The surface covered by the binder lay mainly on two helical stretches of a DUF1330 domain-containing protein from Hyphomicrobiales, and extended into the neighboring loops. Alanines were plentiful there, interspersed with leucines, prolines and charged side chains.

Target sequence: MPKAYWVVTYRSVTNPAAWEAYAKLAKPAIAEAGGRFLALTQPAKVYESGMNQRVVLVEFDNLEKAIACHDTPGYAAALKALGTGNVERDLRIVEGAA

The binder was an antibody Fv, composed of heavy-chain (HC) and light-chain (LC) variable domains.

Starting sequence: VH: EVQLVESGGGLVQPGGSLRLSCAASGYTDTITLTNWVRQAPGKGLEWVGDILFGVDLINYNQNFKDRFTISRDKSKNTAYLQMNSLRAEDTAVYYCARWDFGAKPSDYKMYWGQGTLVTVSS VL: DIQMTQSPSSLSASVGDRVTITCRASESISKYGAYFVNWFQQKPGKAPKLLIYSASKLQSGVPSRFSGSGSGTDFTLTISSLQPEDFATYYCHQGHYDQAAFGQGTKVEIK

The predicted pose of the binder on its target:
């Protein structure tokens, strides 16, 4: 089965403390769901419309697991900590190439 | 099994203050979300606020934010609701309710205490 | 904030009836998932009891005659065959993000 990925790009982080609370809960929840962090960093380089903001890549064994991770109790708690209006980000779940 | 016990309710005059406690028995090392929920006589449930243990994030229903404060004692596994400037409409049974976030997607658990009555009257 | 509007406010039913209670969110929850959409049962003088979590998942120890469904803004609780112990008040609830709200409640009474 093809691997699957969370691709998360941030546009802004207006409340870093809320993000830190989110991350403290989200990282264990993602790991428990079988996610492996491939990147959790600022871009090394930015082109065109890219933003110099945090990028997160997480790998999963398959698409079903990647989607299921978002719906776990642990990830729901992380989203509660993140709240609304504290970051602006794009989260996409994609299947990798065969 | 977790059990929750509220205490600190009673009769208080308008303008007075009370501090409610929600003590949890039974240990877990999971992330928990403890809620305060109230119910006036003959009325429905109303969310007052919550505290997410582990990161100590506190959220309030905007109607109470200026008079009520939520806190916890890290050493006693206890959450508190400090209520100030009490009014007759604050008369209610106050419950604590706790969500435990288990390690697996299916391990979602919730616990309620028995409630403690707060009566605000002259 | 996301408010939950529950209907009906009360209903009368007989043992064996199928009962459906609806709850509408003031804005779509689908963008974030329905994980903290829940249904509670409350009997007089007692604390509420969780029946359904994540919109459709049955809590441990709750009879299978209870079911939940819905997405977006519209959520339902169904009791497939009402039993004597099911006469109670039912509340929908959302607890997403830095907020929470209960519906107004639905009292289920014996006909």

Residues are numbered sequentially along each chain, and those without an HC or LC label belong to the target. All structures and binding effects described here were predicted computationally and do not represent experimental results. Each candidate was compared with the parent, the best design up to that point. The first parent was the starting design, which could not be placed on the target with confidence.

The mutation LC H96D was computed to be unfavorable. It put a negative charge into CDR-L3 in place of an imidazole ring. Neither version had a reliable binding mode, so contacts could not explain the difference.

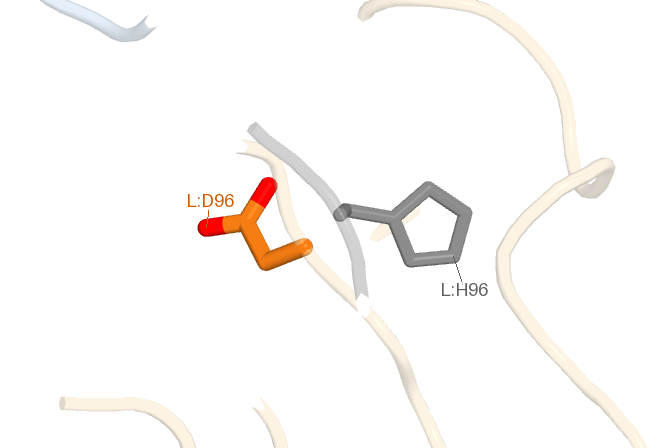
LC H96D, with no target residue near enough to draw; close-ups show the old side chain in gray, the new one in orange and target residues in blue. In every panel, a dashed line is a polar contact in that particular model; the text counts only contacts that most of the models share.

HC Y108D + LC F36K was also computed to be unfavorable. Aromatic residues in CDR-H3 and CDR-L1 both became charged, and the position of the Fv remained uncertain. Charged groups are costlier to bury than rings, but neither mutation could be held individually responsible.

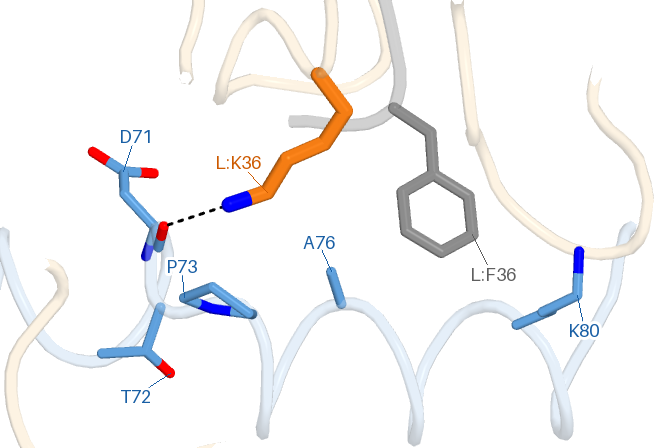
LC F36K beside target Asp71, Thr72, Pro73, Ala76 and Lys80.

For LC F36I, the computed effect was unfavorable. Isoleucine kept this CDR-L1 position hydrophobic while exchanging a flat ring for a branched chain. Hydrophobicity alone therefore seemed not to substitute for phenylalanine, although no dependable complex was available to show why.

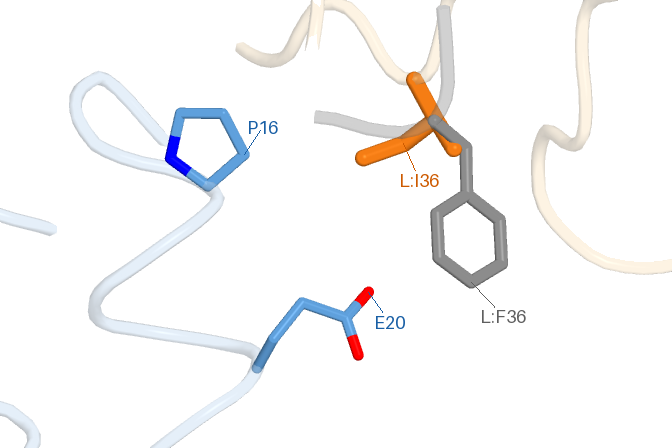
LC F36I near target Pro16 and Glu20, with the parent superposed on the candidate's pose.

The candidate HC L52D + LC Y35H was computed to be unfavorable. A hydrophobic CDR-H2 residue became acidic, and a CDR-L1 tyrosine gave way to a smaller ring. With the docking still unresolved, the result could not be traced to a contact.

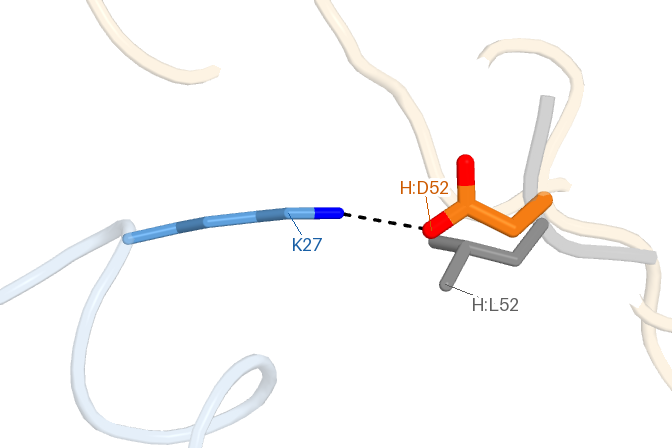
HC L52D near target Lys27, with the parent superposed on the candidate's pose.

LC D98Y gave an unfavorable computed result. Replacing a short acidic side chain in CDR-L3 with a bulky aromatic one did not establish a credible interface, and the starting design remained the parent.

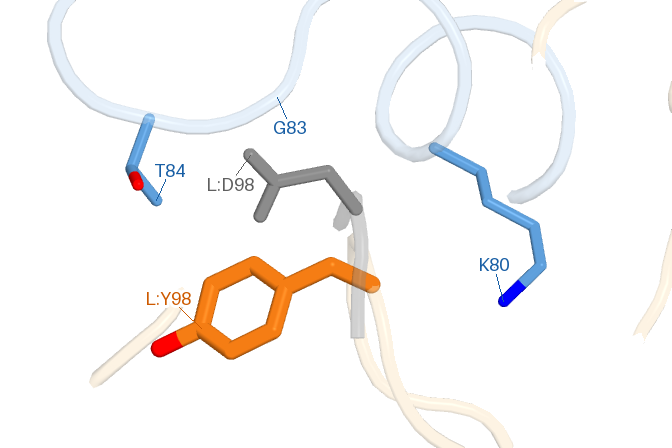
LC D98Y beside target Lys80, Gly83 and Thr84.

HC G54E was computed to be strongly favorable, and this candidate became the parent. The Fv now adopted a well-defined pose, yet HC Glu54 in CDR-H2 only grazed Lys24. So slight a contact did not explain so large a gain. The glutamate may have been attracted to the lysine from a distance, or the removal of a flexible glycine may have restricted the loop to a more suitable shape.

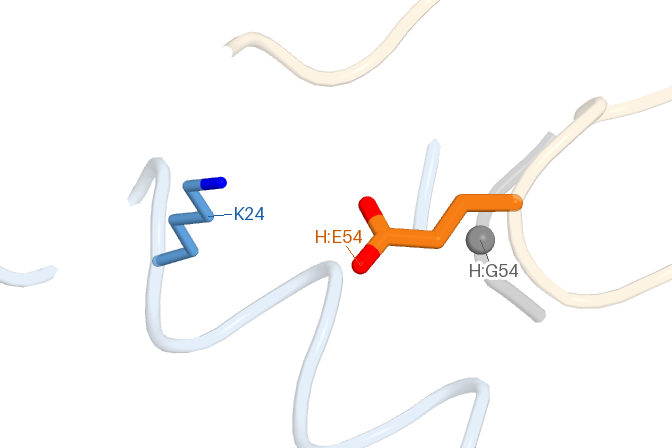
HC G54E near target Lys24, with the previous parent superposed on the candidate's pose.

Against this parent, HC S106W + LC D98H was computed to be strongly unfavorable. HC Ser106 in CDR-H3 had formed a hydrogen bond with Glu32, while LC Asp98 had rested against Thr84 and hydrogen-bonded to it. With rings in place of both compact polar groups, the pose became uncertain. Either substitution could have disrupted the fit.

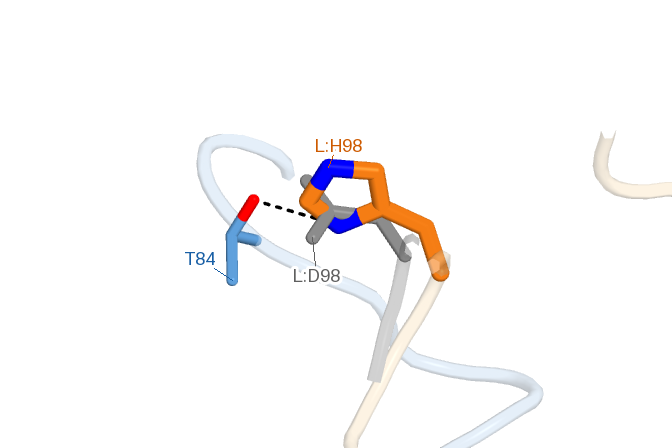
LC D98H beside target Thr84.

The computed effect of LC F36Q was strongly unfavorable. LC Phe36 had made only marginal contact with Ala76, but the glutamine variant had no reliable placement at all. Since lysine and isoleucine had also appeared here in unfavorable candidates, the ring may have mattered for supporting the surrounding loops, beyond its direct contact with the target.

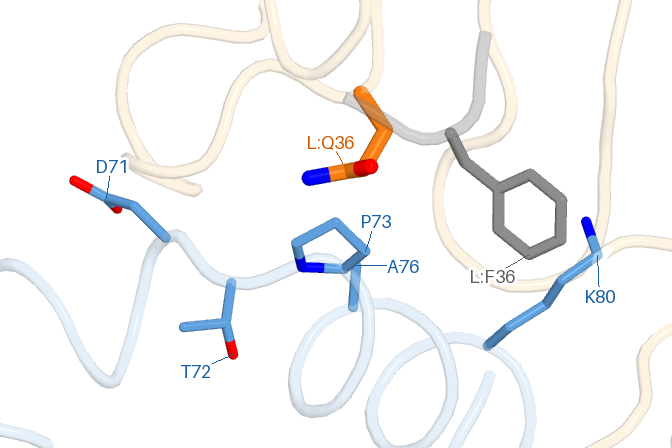
LC F36Q beside target Asp71, Thr72, Pro73, Ala76 and Lys80.

HC L52V was likewise computed to be strongly unfavorable. HC Leu52 had packed against Ala81, and shortening it left the complex poorly defined. An alanine projects very little from its helix, so the binder must supply the reach, which valine plausibly lacked.

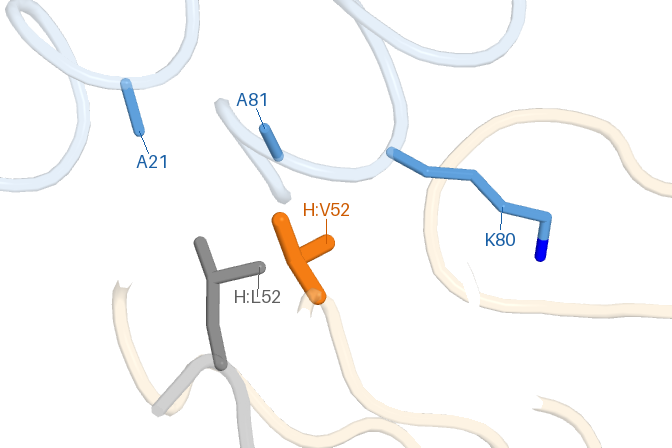
HC L52V beside target Ala21, Lys80 and Ala81.

For HC I31L, the computed outcome was strongly unfavorable. HC Ile31 in CDR-H1 had lain against Ala21, Lys24 and Leu25, whereas leucine retained only Leu25. The losses extended to CDR-H3, where HC Pro105 left Pro28 and Ala29, and HC Tyr108 lost its hydrogen bond to the Pro73 backbone. Because the two side chains are isomers, the position of the branch, rather than size, was the likely cause.

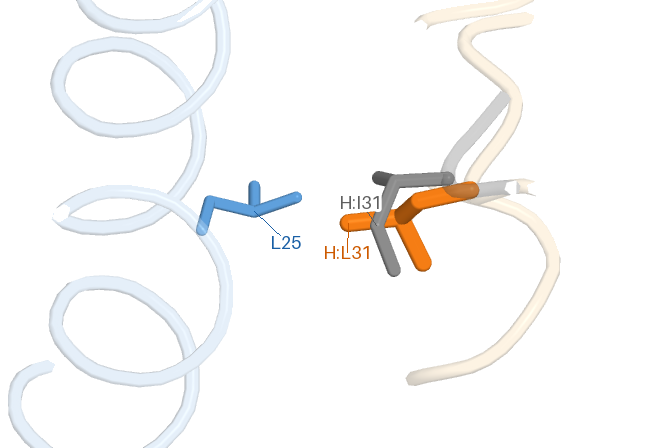
HC I31L near target Leu25, with the parent superposed on the candidate's pose.

The pair HC L33Y + LC Y97G was computed to be unfavorable. HC Leu33 had packed against Lys80; tyrosine kept that contact, reached Ala81 and hydrogen-bonded to the backbone of Ala77 and Ala81. In CDR-L3, glycine preserved the main-chain hydrogen bond to Lys80 but gave up the packing of LC Tyr97 against Leu79, Gly83 and Thr84.

Elsewhere, HC Pro105 parted from Ala29, HC Tyr108 lost its bond to Pro73, and LC Asp98 no longer packed against Thr84. These losses may have outweighed the gains in CDR-H1, although neither mutation was examined alone.

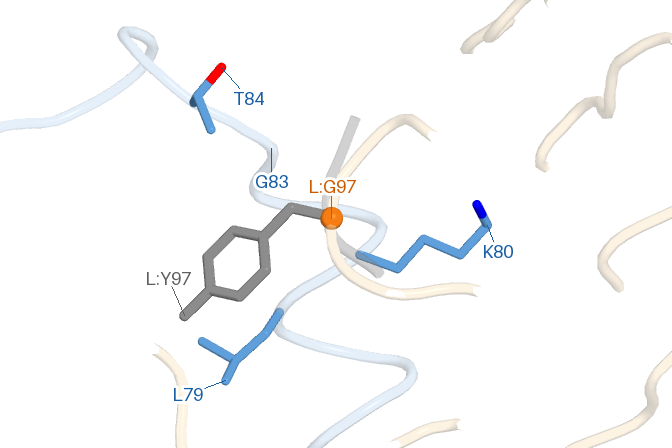
LC Y97G beside target Leu79, Lys80, Gly83 and Thr84.

HC S106T was computed to be strongly unfavorable. Threonine retained the hydroxyl with which serine had bonded to Glu32, yet the Fv could no longer be positioned with confidence. The added methyl group may have crowded the site or altered the CDR-H3 backbone. A need for a small residue would also fit the earlier tryptophan-containing candidate.

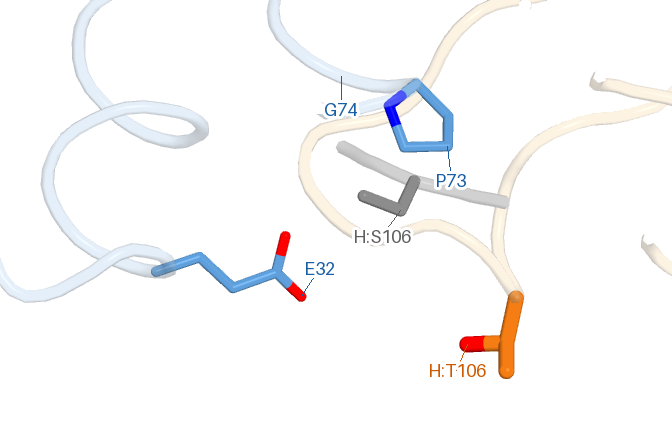
HC S106T with target Glu32, Pro73 and Gly74, the candidate superposed on the parent's pose.

With HC L52F + HC F101K, the computed result was strongly unfavorable. In the parent, HC Leu52 had covered Ala81, and HC Phe101 in CDR-H3 had spanned the two helices by touching Leu25 and Ala77. The candidate had no dependable pose. A charged lysine would be poorly suited to that nonpolar patch, but the pairing left the separate effect of HC Phe52 unknown.

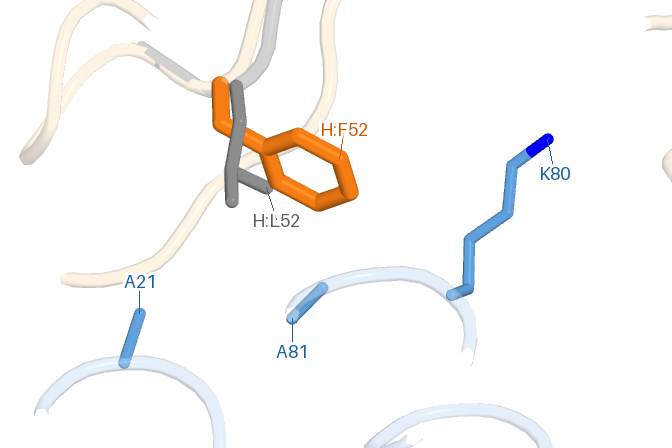
HC L52F with target Ala21, Lys80 and Ala81, the candidate superposed on the parent's pose.

LC A34N was computed to be strongly unfavorable. LC Ala34 in CDR-L1 had fitted against Asp71 and Ala76, whereas asparagine merely brushed Asp71 and the Fv shifted. HC Leu57 gained contact with Ala81, and HC Phe101 moved from Leu25 toward Pro73 and Gly74. HC Ile31 lost Lys24, and HC Pro105 lost Pro28. The larger, polar side chain apparently could not be accommodated without loosening the hold on the other helix.

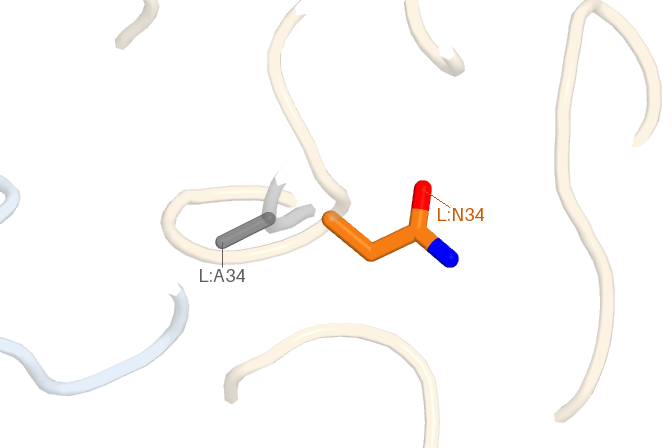
LC A34N, with the parent superposed on the candidate's pose and no target residue near enough to draw.

The mutation LC D98N was computed to be favorable and was carried forward alongside HC G54E. Aspartate had packed against Thr84 and hydrogen-bonded to it. Asparagine gave up the packing but kept a hydrogen bond and added one to the Thr84 backbone. An amide can donate hydrogen bonds as well as accept them, which probably suited this loop, and unlike the tyrosine and histidine tried earlier it preserved the shape of aspartate.

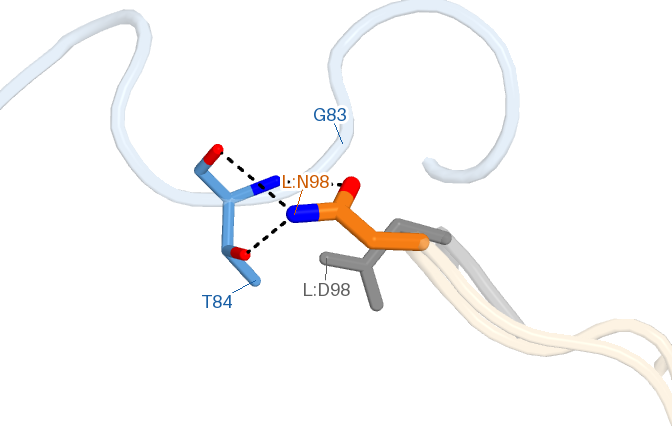
LC D98N beside target Gly83 and Thr84.

HC L52W + LC Q99E was computed to be favorable, and both mutations were retained. Where leucine had touched only Ala81, HC Trp52 reached Leu25, Lys80 and Ala81, linking the helices. LC Glu99 kept the main-chain hydrogen bond to Lys80 that glutamine had made, while placing a negative charge near that lysine. LC Phe36 gained packing against Ala77 and Lys80.

In exchange, HC Asp50 lost its salt bridge with Lys80, and HC Tyr108 lost both its Ala77 contact and its bond to the Pro73 backbone. The broad indole ring offered a plausible explanation for the net gain, but its contribution could not be separated from that of the glutamate.

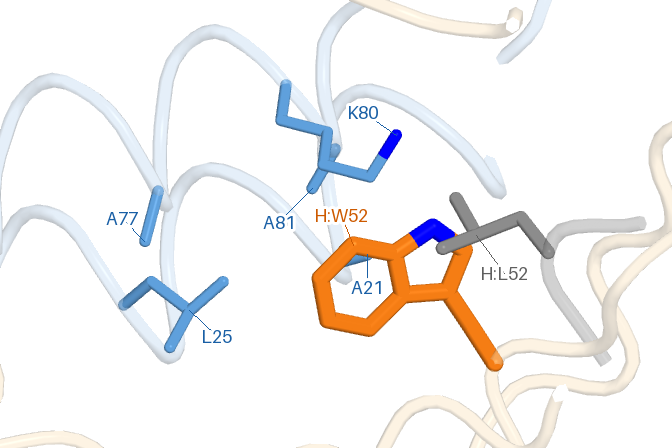
HC L52W beside target Ala21, Leu25, Ala77, Lys80 and Ala81.

This candidate was the best design overall, carrying HC G54E + HC L52W + LC D98N + LC Q99E. It had a confidently modelled interface and was computed to be much more favorable than the starting design.

Final sequence: VH: EVQLVESGGGLVQPGGSLRLSCAASGYTDTITLTNWVRQAPGKGLEWVGDIWFEVDLINYNQNFKDRFTISRDKSKNTAYLQMNSLRAEDTAVYYCARWDFGAKPSDYKMYWGQGTLVTVSS VL: DIQMTQSPSSLSASVGDRVTITCRASESISKYGAYFVNWFQQKPGKAPKLLIYSASKLQSGVPSRFSGSGSGTDFTLTISSLQPEDFATYYCHQGHYNEAAFGQGTKVEIK

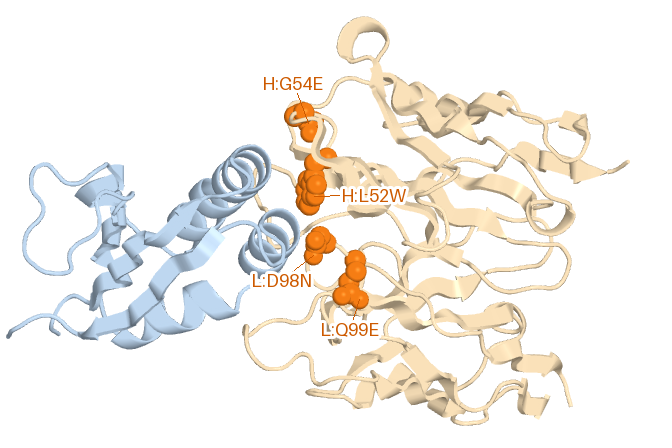
The final complex, with the target in pale blue, the binder in pale orange and side chains that differ from the start as orange spheres.

Taken together, the predictions favored shape-matched hydrophobic side chains across the two helices. HC Ile31 covered Lys24 and Leu25, HC Phe101 joined Leu25 to Ala77, and HC Trp52 spanned Leu25, Lys80 and Ala81. Lys80 was a focal point, packed by HC Leu33 and LC Phe36 as well and hydrogen-bonded by the main chain of LC Gly95, Tyr97 and Glu99. At the adjoining loop, the preferred arrangement was the ring of LC Tyr97 over Leu79, Gly83 and Thr84, with a compact amide at LC 98 bonding to Thr84.

Small residues were favored at LC 34, against Asp71 and Ala76, and at HC 106, where serine finally lay against Pro73 and bonded to the Gly74 backbone. Glutamate was strongly preferred to glycine at HC 54, although direct contacts did not account for this. The predictions argued against enlarging LC Ala34 or HC Ser106, shortening HC 52, replacing the ring of LC Phe36 or altering the branching of HC Ile31. Less certainly, they also disfavored a charge at HC 101 and the loss of LC Tyr97, both of which were seen only in paired mutations.